# Fitting an antibody to ribosomal protein eS12

How can an antibody grip a surface that mixes greasy side chains with acids, amides and exposed backbone? Burying hydrophobic groups is favorable, but each polar group taken out of water needs a new partner. This site on small ribosomal subunit protein eS12, from Trypanosoma brucei brucei, poses that problem across its C-terminal helix and neighboring loops and strand.

Target: AEETSLVADKVPEPAVIDAVADAMPDSLEDALRIVLMKARETNGLICGLSEVTRALDRRTAHLCVLADDCEDEEYKKLVTALAKQNNIDLVSMDEREKLAQWAGLTRMAADGSVRKTLKCSCLAVRDFGERTKALDYLLSQLQ

Starting antibody Fv: VH: QVQLQESGPGLVKPSETLSLTCTVSGFSASDYTVHWVRQAPGKGLEWLGVIILGGYASYNTPFTSRLTISVDTSKNQFSLKLSSVTAADTAVYYCARQMKLSLGHWGQGTLVTVSS VL: EIVLTQSPDFQSVTPKEKVTITCRASQSVNKQLHWYQQKPDQSPKLLIKHASTLVSGIPSRFSGSGSGTDFTLTINSLEAEDAATYYCQQSISLPQTFGQGTKLEIK

The two are predicted to dock like this:
């Protein structure tokens, strides 16, 4: 059982309990960070290359986030085309490691130690969770 | 067709409050982000603030204590109030609609002169 | 606050020549940099959005390039009607900011 300690599901980690005041963020990056954190709290994030592609194709996602440093150019083209075809907002950001950290993609050993933070090239959001000023700001910018 | 039209007094006395209205048509004020920008005579563009969906506003740092931006969705109007004005606030004031982070539609501008 | 510095402040130019205007940001704005043209007594007009996307209706002699901190607006074969002041603007963070402007005049 301990050798199978890989967390395959996108279950949010409880680690970030920041009492984020519901204030208007100062930047697109801060808005996105807060939105992803809130979505994670309600299991609203979809991670994984195939899972994101499926969510875009089925229109079950409301937002897609794609890392610019994703090495798979054909995947980036596919995600971009699917988001456009299905009228799903697409947000780019610079680093996939940053995206993975905000999504809580951390592998834990059975003794509670952190083994690894996964790189995450793409996320989809199916449920934003709590409506916040950060969400309103982000969506206002993507119109 | 999207239109924005600024209106307000042409002359305001020092220490008083400048009040402007931006009346919009071709879109609902409740659905779009609007910015206020001003330009002193012979000078460059100065960003004043923004009001986003939900009616939340953010202001440029020098104006946080004097500036209020608001929206009245029933009248399809945005408003700007700038208190305690001085001659330095003499400018053409614009409202502009944001689309995809850029300002694609601007009002014609209204000149406000602050003078005794 | 992100400061945008344009160069040059002023340029007297001959029709049909190529004109290059630069905008340097004090920190990365990725591609969230937009260019506006303003003629005397007129409102600003959006020319280029997201660093390089030409706005519908703008002549193809205008182009933009850059990412991060260094951006360029190019007018390929200047026309007399292009005499105006040009501004860059960043939209990545609040407060949003404009460059100080570049005034182009004919001769």
């Amino acid at each position: 059982a301990e050798e199978t300690s890989l967390v395959a599901d996108k279950v949010p980690e409880p680690a970030v309990i920041d009492a984020v005041a519901d204030a208007m963020p100062d930047s697109l990056e801060d808005a996105l960070r807060i939105v992803l954190m809130k979505a994670r709290e309600t299991n609203g994030l979809i991670c994984g290359l195939s899972e994101v592609t499926r969510a875009l194709d089925r229109r079950t996602a409301h937002l897609c986030v794609l890392a610019d440093d994703c090495e798979d150019e054909e995947y980036k083209k596919l995600v971009t085309a699917l988001a456009k075809q299905n009228n799903i907002d697409l947000v780019s950001m610079d680093e996939r490691e940053k995206l993975a950290q905000w999504a809580g993609l951390t592998r834990m050993a059975a003794d509670g130690s952190v083994r690894k933070t996964l790189k995450c090239s793409c996320l989809a959001v199916r449920d934003f969770g709590e409506r916040t000023k950060a969400l309103d700001y982000l969506l206002s910018q993507l119109q | 067709q999207v239109q924005l039209q600024e209106s307000g007094p042409g002359l305001v006395k020092p220490s008083e409050t400048l009040s402007l209205t931006c009346t919009v048509s071709g879109f609902s004020a409740s659905d779009y982000t609007v910015h206020w920008v001003r330009q002193a005579p012979g000078k460059g563009l100065e960003w004043l603030g923004v009001i986003i969906l939900g009616g939340y506003a953010s202001y440029n740092t020098p104006f946080t204590s004097r500036l209020t931006i608001s929206v009245d969705t029933s009248k399809n109007q945005f408003s700007l109030k700038l208190s305690s004005v001085t001659a330095a606030d003499t400018a053409v004031y614009y409202c502009a609609r944001q689309m995809k982070l850029s300002l694609g539609h601007w009002g014609q501008g209204t000149l406000v002169t602050v003078s005794s | 606050e992100i400061v945008l510095t344009q160069s040059p402040d002023f340029q007297s130019v001959t029709p049909k020549e190529k004109v290059t205007i630069t905008c340097r940001a004090s920190q990365s704005v990725n591609k969230q940099l937009h260019w506006y043209q303003q003629k005397p007594d007129q409102s600003p007009k959006l020319l280029i959005k997201h660093a390089s996307t030409l706005v519908s209706g703008i002549p193809s002699r205008f182009s933009g390039s850059g990412s991060g901190t260094d951006f360029t607006l190019t007018i390929n074969s200047l026309e007399a009607e292009d005499a105006a002041t040009y501004y860059c603007q960043q939209s990545i963070s609040l407060p949003q900011t404009f460059g100080q402007g570049t005034k182009l005049e004919i001769k």

All structures and binding outcomes here are computed, not measured. Each mutant is compared with its parent, the best design so far. Numbering is sequential along each chain, and residues without a heavy-chain or light-chain label belong to the target.

## 1. Heavy-chain T33A

Q: Does heavy-chain T33A weaken the interaction?

A: No, the predicted interaction is essentially unaffected, so the parent stays. Threonine only grazes target Ser140 and Gln143, and alanine still brushes Ser140, suggesting that the deleted atoms contribute little.

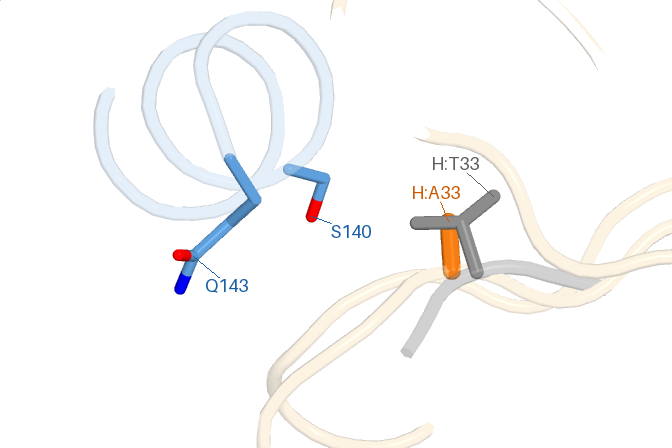
Heavy-chain T33A near Ser140 and Gln143, with the old side chain gray, the new one orange and target residues blue. Throughout, dashed lines are the polar contacts of just the one model drawn; the text follows the consensus of the predictions, so the two can differ.

## 2. Heavy-chain Q98N

Q: I need a binder at least as good as the parent. Does heavy-chain Q98N clear that bar?

A: Yes, it is predicted to surpass it slightly, and becomes the parent. The shorter amide keeps a hydrogen bond to the Ser140 backbone but drops one to Gln141. Heavy-chain Thr33 gains a bond to Ser140, while heavy-chain Ile52 and Leu53 lose contact there. This trade does not clearly explain the gain.

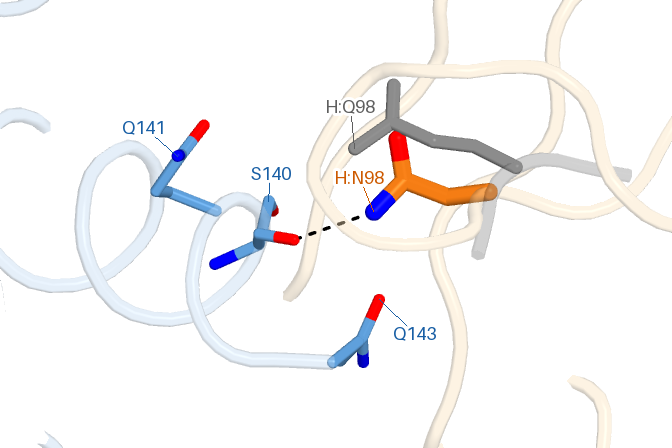
Heavy-chain Q98N beside target Ser140, Gln141 and Gln143.

## 3. Heavy-chain M99E and L101F

Q: Rank heavy-chain M99E plus L101F against the parent: which binds more strongly?

A: The mutant is predicted to be far stronger, and both substitutions carry forward. Leucine lies against Leu28, Tyr137, Ser140 and Gln141; phenylalanine covers Leu28, Gln141 and Leu142 and adds a backbone hydrogen bond with Gln141. Heavy-chain Asn98 also engages Gln141. Glutamate, like methionine, only skims Gln143. A broad ring plausibly suits the two target leucines, but neither substitution is isolated.

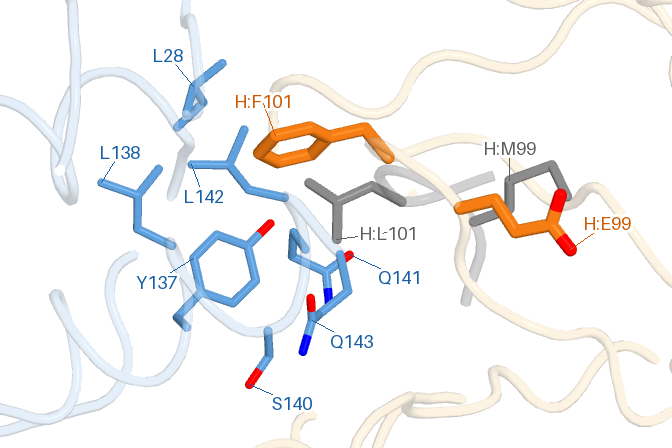
Heavy-chain M99E and L101F with target Leu28, Tyr137 and Ser140 through Gln143.

## 4. Light-chain L94K

Q: We are deciding what to keep. Should light-chain L94K bind worse than the parent?

A: No, it is expected to bind about equally, and the parent stays. Lysine preserves the backbone bond with Asp26 and swaps packing against Tyr137 for packing and a salt bridge with Asp26. Gain and loss may cancel.

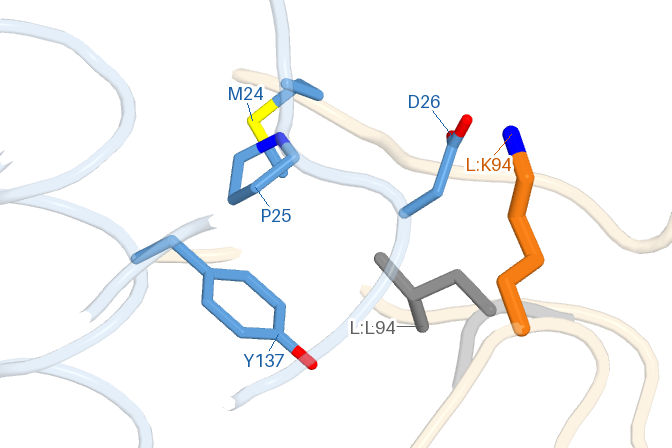
Light-chain L94K near target Met24, Pro25, Asp26 and Tyr137.

## 5. Heavy-chain S58M

Q: How would you characterize the outcome of heavy-chain S58M?

A: Predicted binding is unchanged, so serine stays. It hardly reaches Met24, whereas methionine rests against Met24, Pro25 and Tyr137. However, heavy-chain Asn98 and Lys100 lose bonds to the target backbone, perhaps offsetting the added packing.

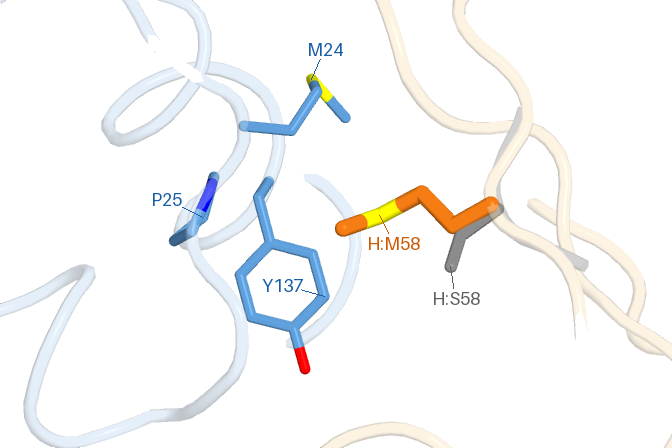
Heavy-chain S58M beside target Met24, Pro25 and Tyr137.

## 6. Heavy-chain E99D

Q: Heavy-chain E99D would impair recognition. True?

A: Not true; modelled recognition stays steady, and the parent is kept. Both acids sit at the fringe of Gln143, so shortening the side chain has little contact to disturb.

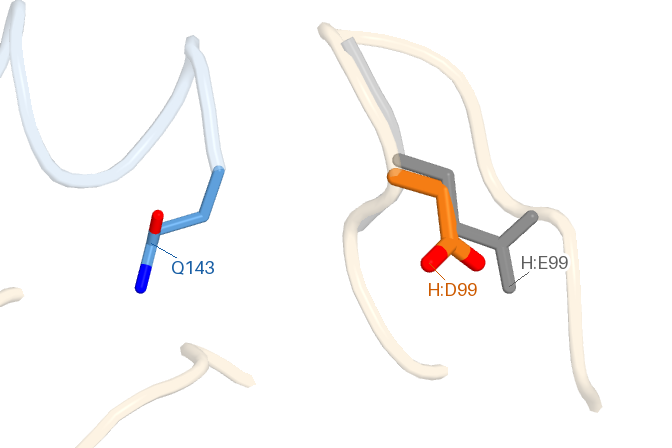
Heavy-chain E99D near target Gln143.

## 7. Heavy-chain K100N and F101I

Q: Do heavy-chain K100N and F101I together weaken the interaction?

A: Yes, the predicted interaction weakens, and neither is kept. Asparagine retains a backbone bond with Gln143 but loses lysine's salt bridge to Asp89, its bonds to the Gln141 and Leu142 backbone, and its packing against Gln143. Isoleucine keeps phenylalanine's partners, although light-chain Gln32 loses Leu28. The contacts point toward the missing lysine, but the ring's removal may also matter.

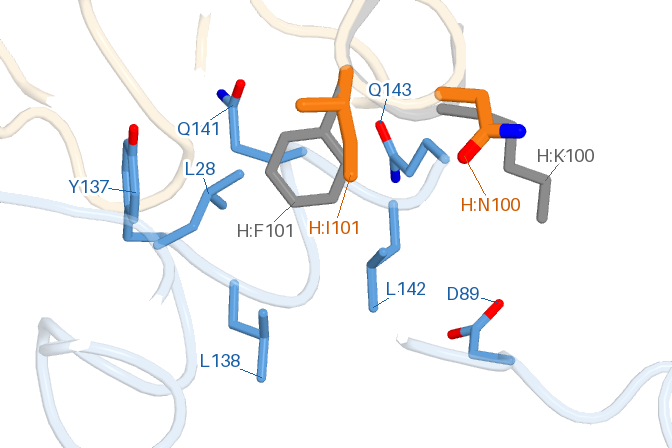
Heavy-chain K100N and F101I with target Leu28, Asp89 and Gln141 through Gln143.

## 8. Light-chain I92T

Q: Is light-chain I92T at least as good as the parent?

A: Yes, it matches the parent in the prediction, without replacing it. Threonine gives up isoleucine's packing against Leu28 but retains the backbone bond to it, which may be the more useful contact.

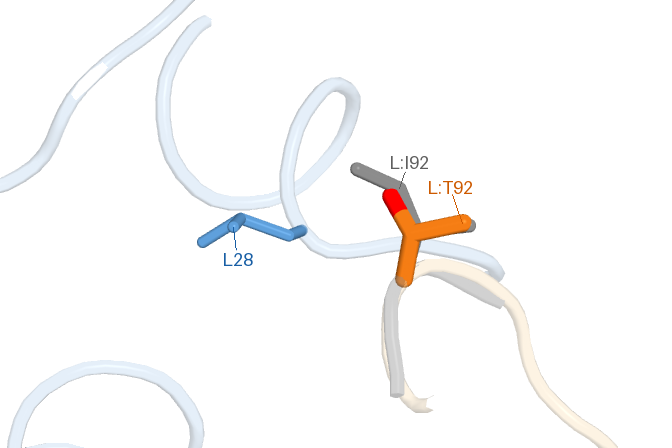
Light-chain I92T beside target Leu28.

## 9. Light-chain N30S

Q: Which binds more strongly, light-chain N30S or the parent?

A: Neither; they are computed to be equivalent, and asparagine stays. Its packing against Asp94 gives way to a hydrogen bond from serine, apparently an even exchange.

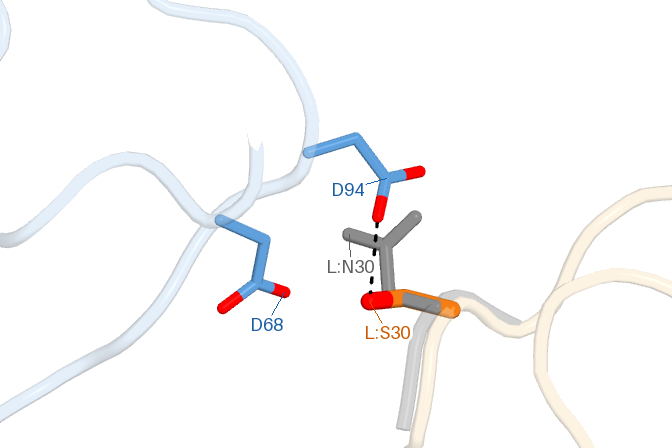
Light-chain N30S near target Asp68 and Asp94.

## 10. Heavy-chain T33A and E99D

Q: Should we expect heavy-chain T33A plus E99D to bind worse than the parent?

A: No, predicted binding is about the same, and the parent stands. Alanine keeps threonine's faint contact with Ser140 but not Gln141, and either acid merely grazes Gln143. Both substitutions are also neutral separately, consistent with peripheral roles.

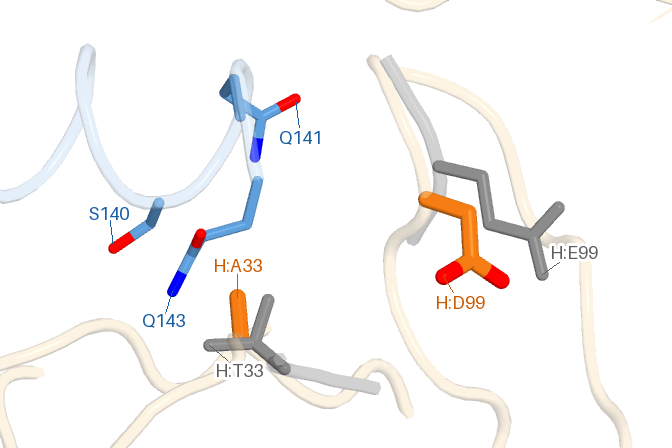
Heavy-chain T33A and E99D near target Ser140, Gln141 and Gln143.

## 11. Light-chain Q32Y

Q: What is the binding outcome of light-chain Q32Y?

A: Predicted binding improves slightly, making this the new parent. Tyrosine keeps glutamine's contact with Leu28 and adds a hydrogen bond to the Ser92 backbone. Light-chain Ser28 and light-chain Asn30 gain bonds to Asp94 and Asp68, respectively. A ring tipped with a hydroxyl seems suited to this boundary between greasy and polar surface.

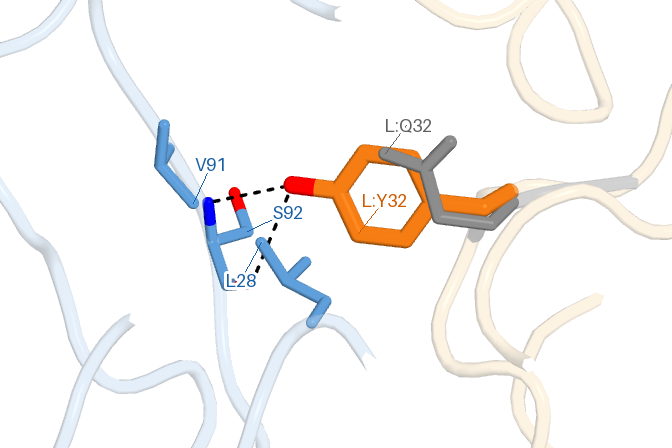
Light-chain Q32Y near target Leu28, Val91 and Ser92, with the old binder laid onto the new pose.

## 12. Heavy-chain F101H

Q: Heavy-chain F101H would impair recognition. True?

A: Not true; predicted recognition holds, and phenylalanine stays. Histidine likewise lies against Leu28, Gln141 and Leu142 and keeps the backbone bond with Gln141. A smaller, more polar ring apparently serves as well.

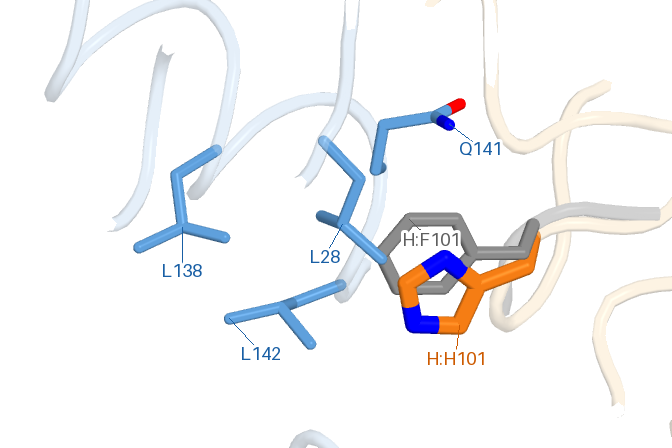
Heavy-chain F101H among target Leu28, Leu138, Gln141 and Leu142.

## 13. Light-chain N30S

Q: With light-chain Tyr32 now in place, does light-chain N30S weaken the interaction?

A: No, the modelled interaction is essentially unaffected, and the parent remains. Asparagine now bonds to Asp68 and Asp94 and touches Ser92 and Met93; serine keeps only the Asp68 bond. A new salt bridge from light-chain Lys31 to Asp68 may compensate.

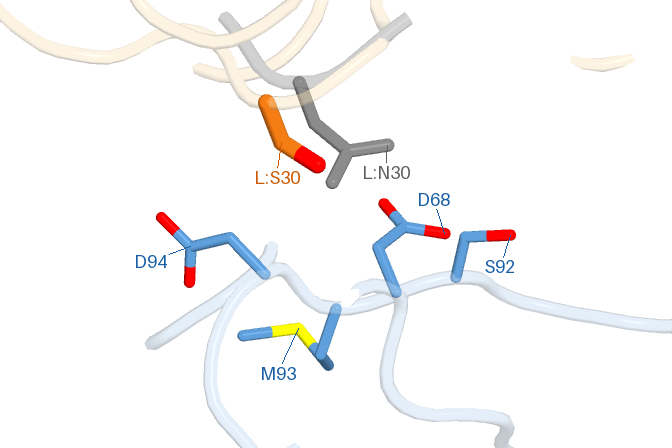
Light-chain N30S with target Asp68, Ser92, Met93 and Asp94.

## 14. Heavy-chain D31H

Q: Does heavy-chain D31H meet the bar set by the parent?

A: Yes, it is predicted to match it, though it is not adopted. Both residues bond to Gln143 through their own backbone, which probably explains why the side chain matters little.

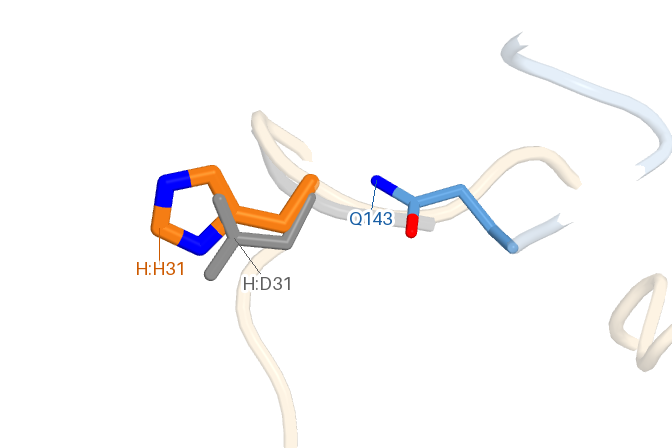
Heavy-chain D31H beside target Gln143.

## 15. Light-chain N30R

Q: Rank light-chain N30R against the parent: which binds more strongly?

A: The parent is predicted to be slightly stronger, and stays. Arginine forms a salt bridge with Asp68 and bonds to Ser92, but lacks asparagine's bond to Asp94. Also lost are bonds from light-chain Ser28 to Asp94, light-chain Tyr32 to Ser92 and light-chain Ser91 to Gln141. The charge pair may not repay this disruption.

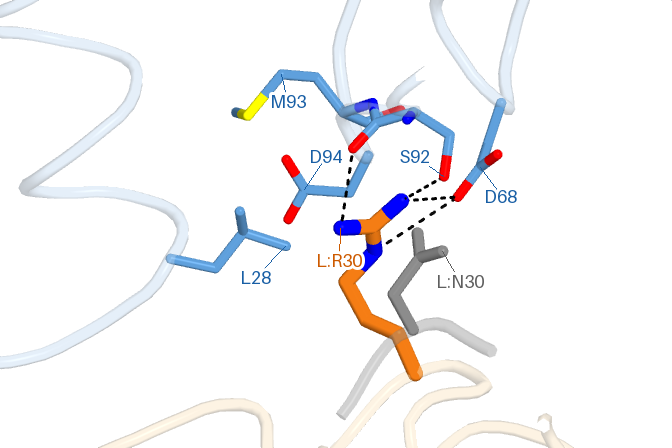
Light-chain N30R with target Leu28, Asp68, Ser92, Met93 and Asp94.

## 16. Heavy-chain N98T and light-chain N30Y

Q: Should heavy-chain N98T with light-chain N30Y bind worse than the parent?

A: No, it is expected to bind about the same, and the parent is retained. Threonine still touches Gln141 but loses asparagine's bonds to the Ser140 and Gln141 backbone. Tyrosine keeps the Asp68 bond, drops the Asp94 bond and spreads over Asp68, Ser92, Met93 and Asp94. The substitutions could each be neutral or could offset one another.

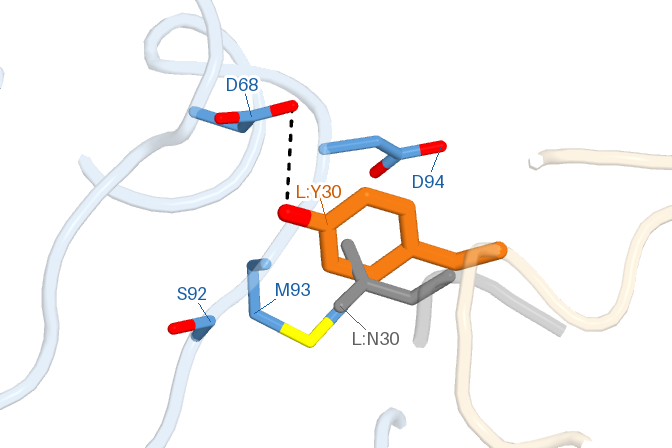
Light-chain N30Y with target Asp68, Ser92, Met93 and Asp94.

## What this target wants

The best design carries heavy-chain Q98N, M99E and L101F with light-chain Q32Y, and is predicted to bind far better than the start.

Final design: VH: QVQLQESGPGLVKPSETLSLTCTVSGFSASDYTVHWVRQAPGKGLEWLGVIILGGYASYNTPFTSRLTISVDTSKNQFSLKLSSVTAADTAVYYCARNEKFSLGHWGQGTLVTVSS VL: EIVLTQSPDFQSVTPKEKVTITCRASQSVNKYLHWYQQKPDQSPKLLIKHASTLVSGIPSRFSGSGSGTDFTLTINSLEAEDAATYYCQQSISLPQTFGQGTKLEIK

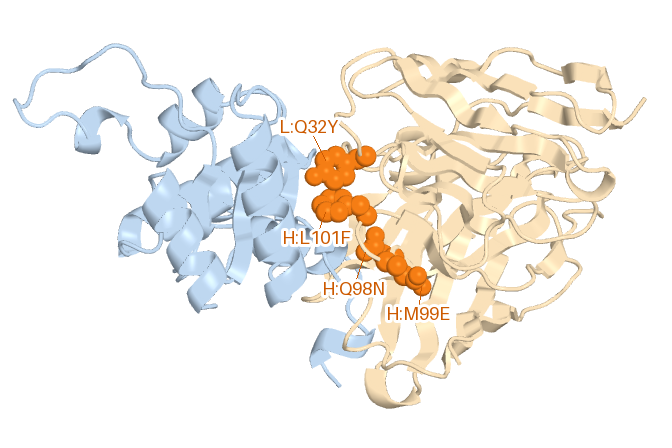
The final complex, with the target pale blue, the binder pale orange and side chains that differ from the start as orange spheres.

The predictions favor a third heavy-chain binding loop that grips the target's C-terminal end. They prefer asparagine slightly over glutamine at heavy-chain 98, and support a lysine reaching Asp89 at heavy-chain 100 and a ring against Leu28 and Leu142 at heavy-chain 101. Either acid serves at heavy-chain 99. The case for the lysine, ring and acid rests on paired substitutions, so their separate shares remain uncertain.

On the light chain, the predictions favor tyrosine at 32, spanning target Leu28 and Ser92, and an uncharged hydrogen-bonding residue at 30. Light-chain 92 and 94 and heavy-chain 31 hold the target through their backbones and tolerate the replacements tried.

The predictions argue against replacing heavy-chain Lys100 and Phe101 together with asparagine and isoleucine and, more mildly, against arginine at light-chain 30. Added salt bridges or packing bring no assured gain here when existing contacts are lost in exchange.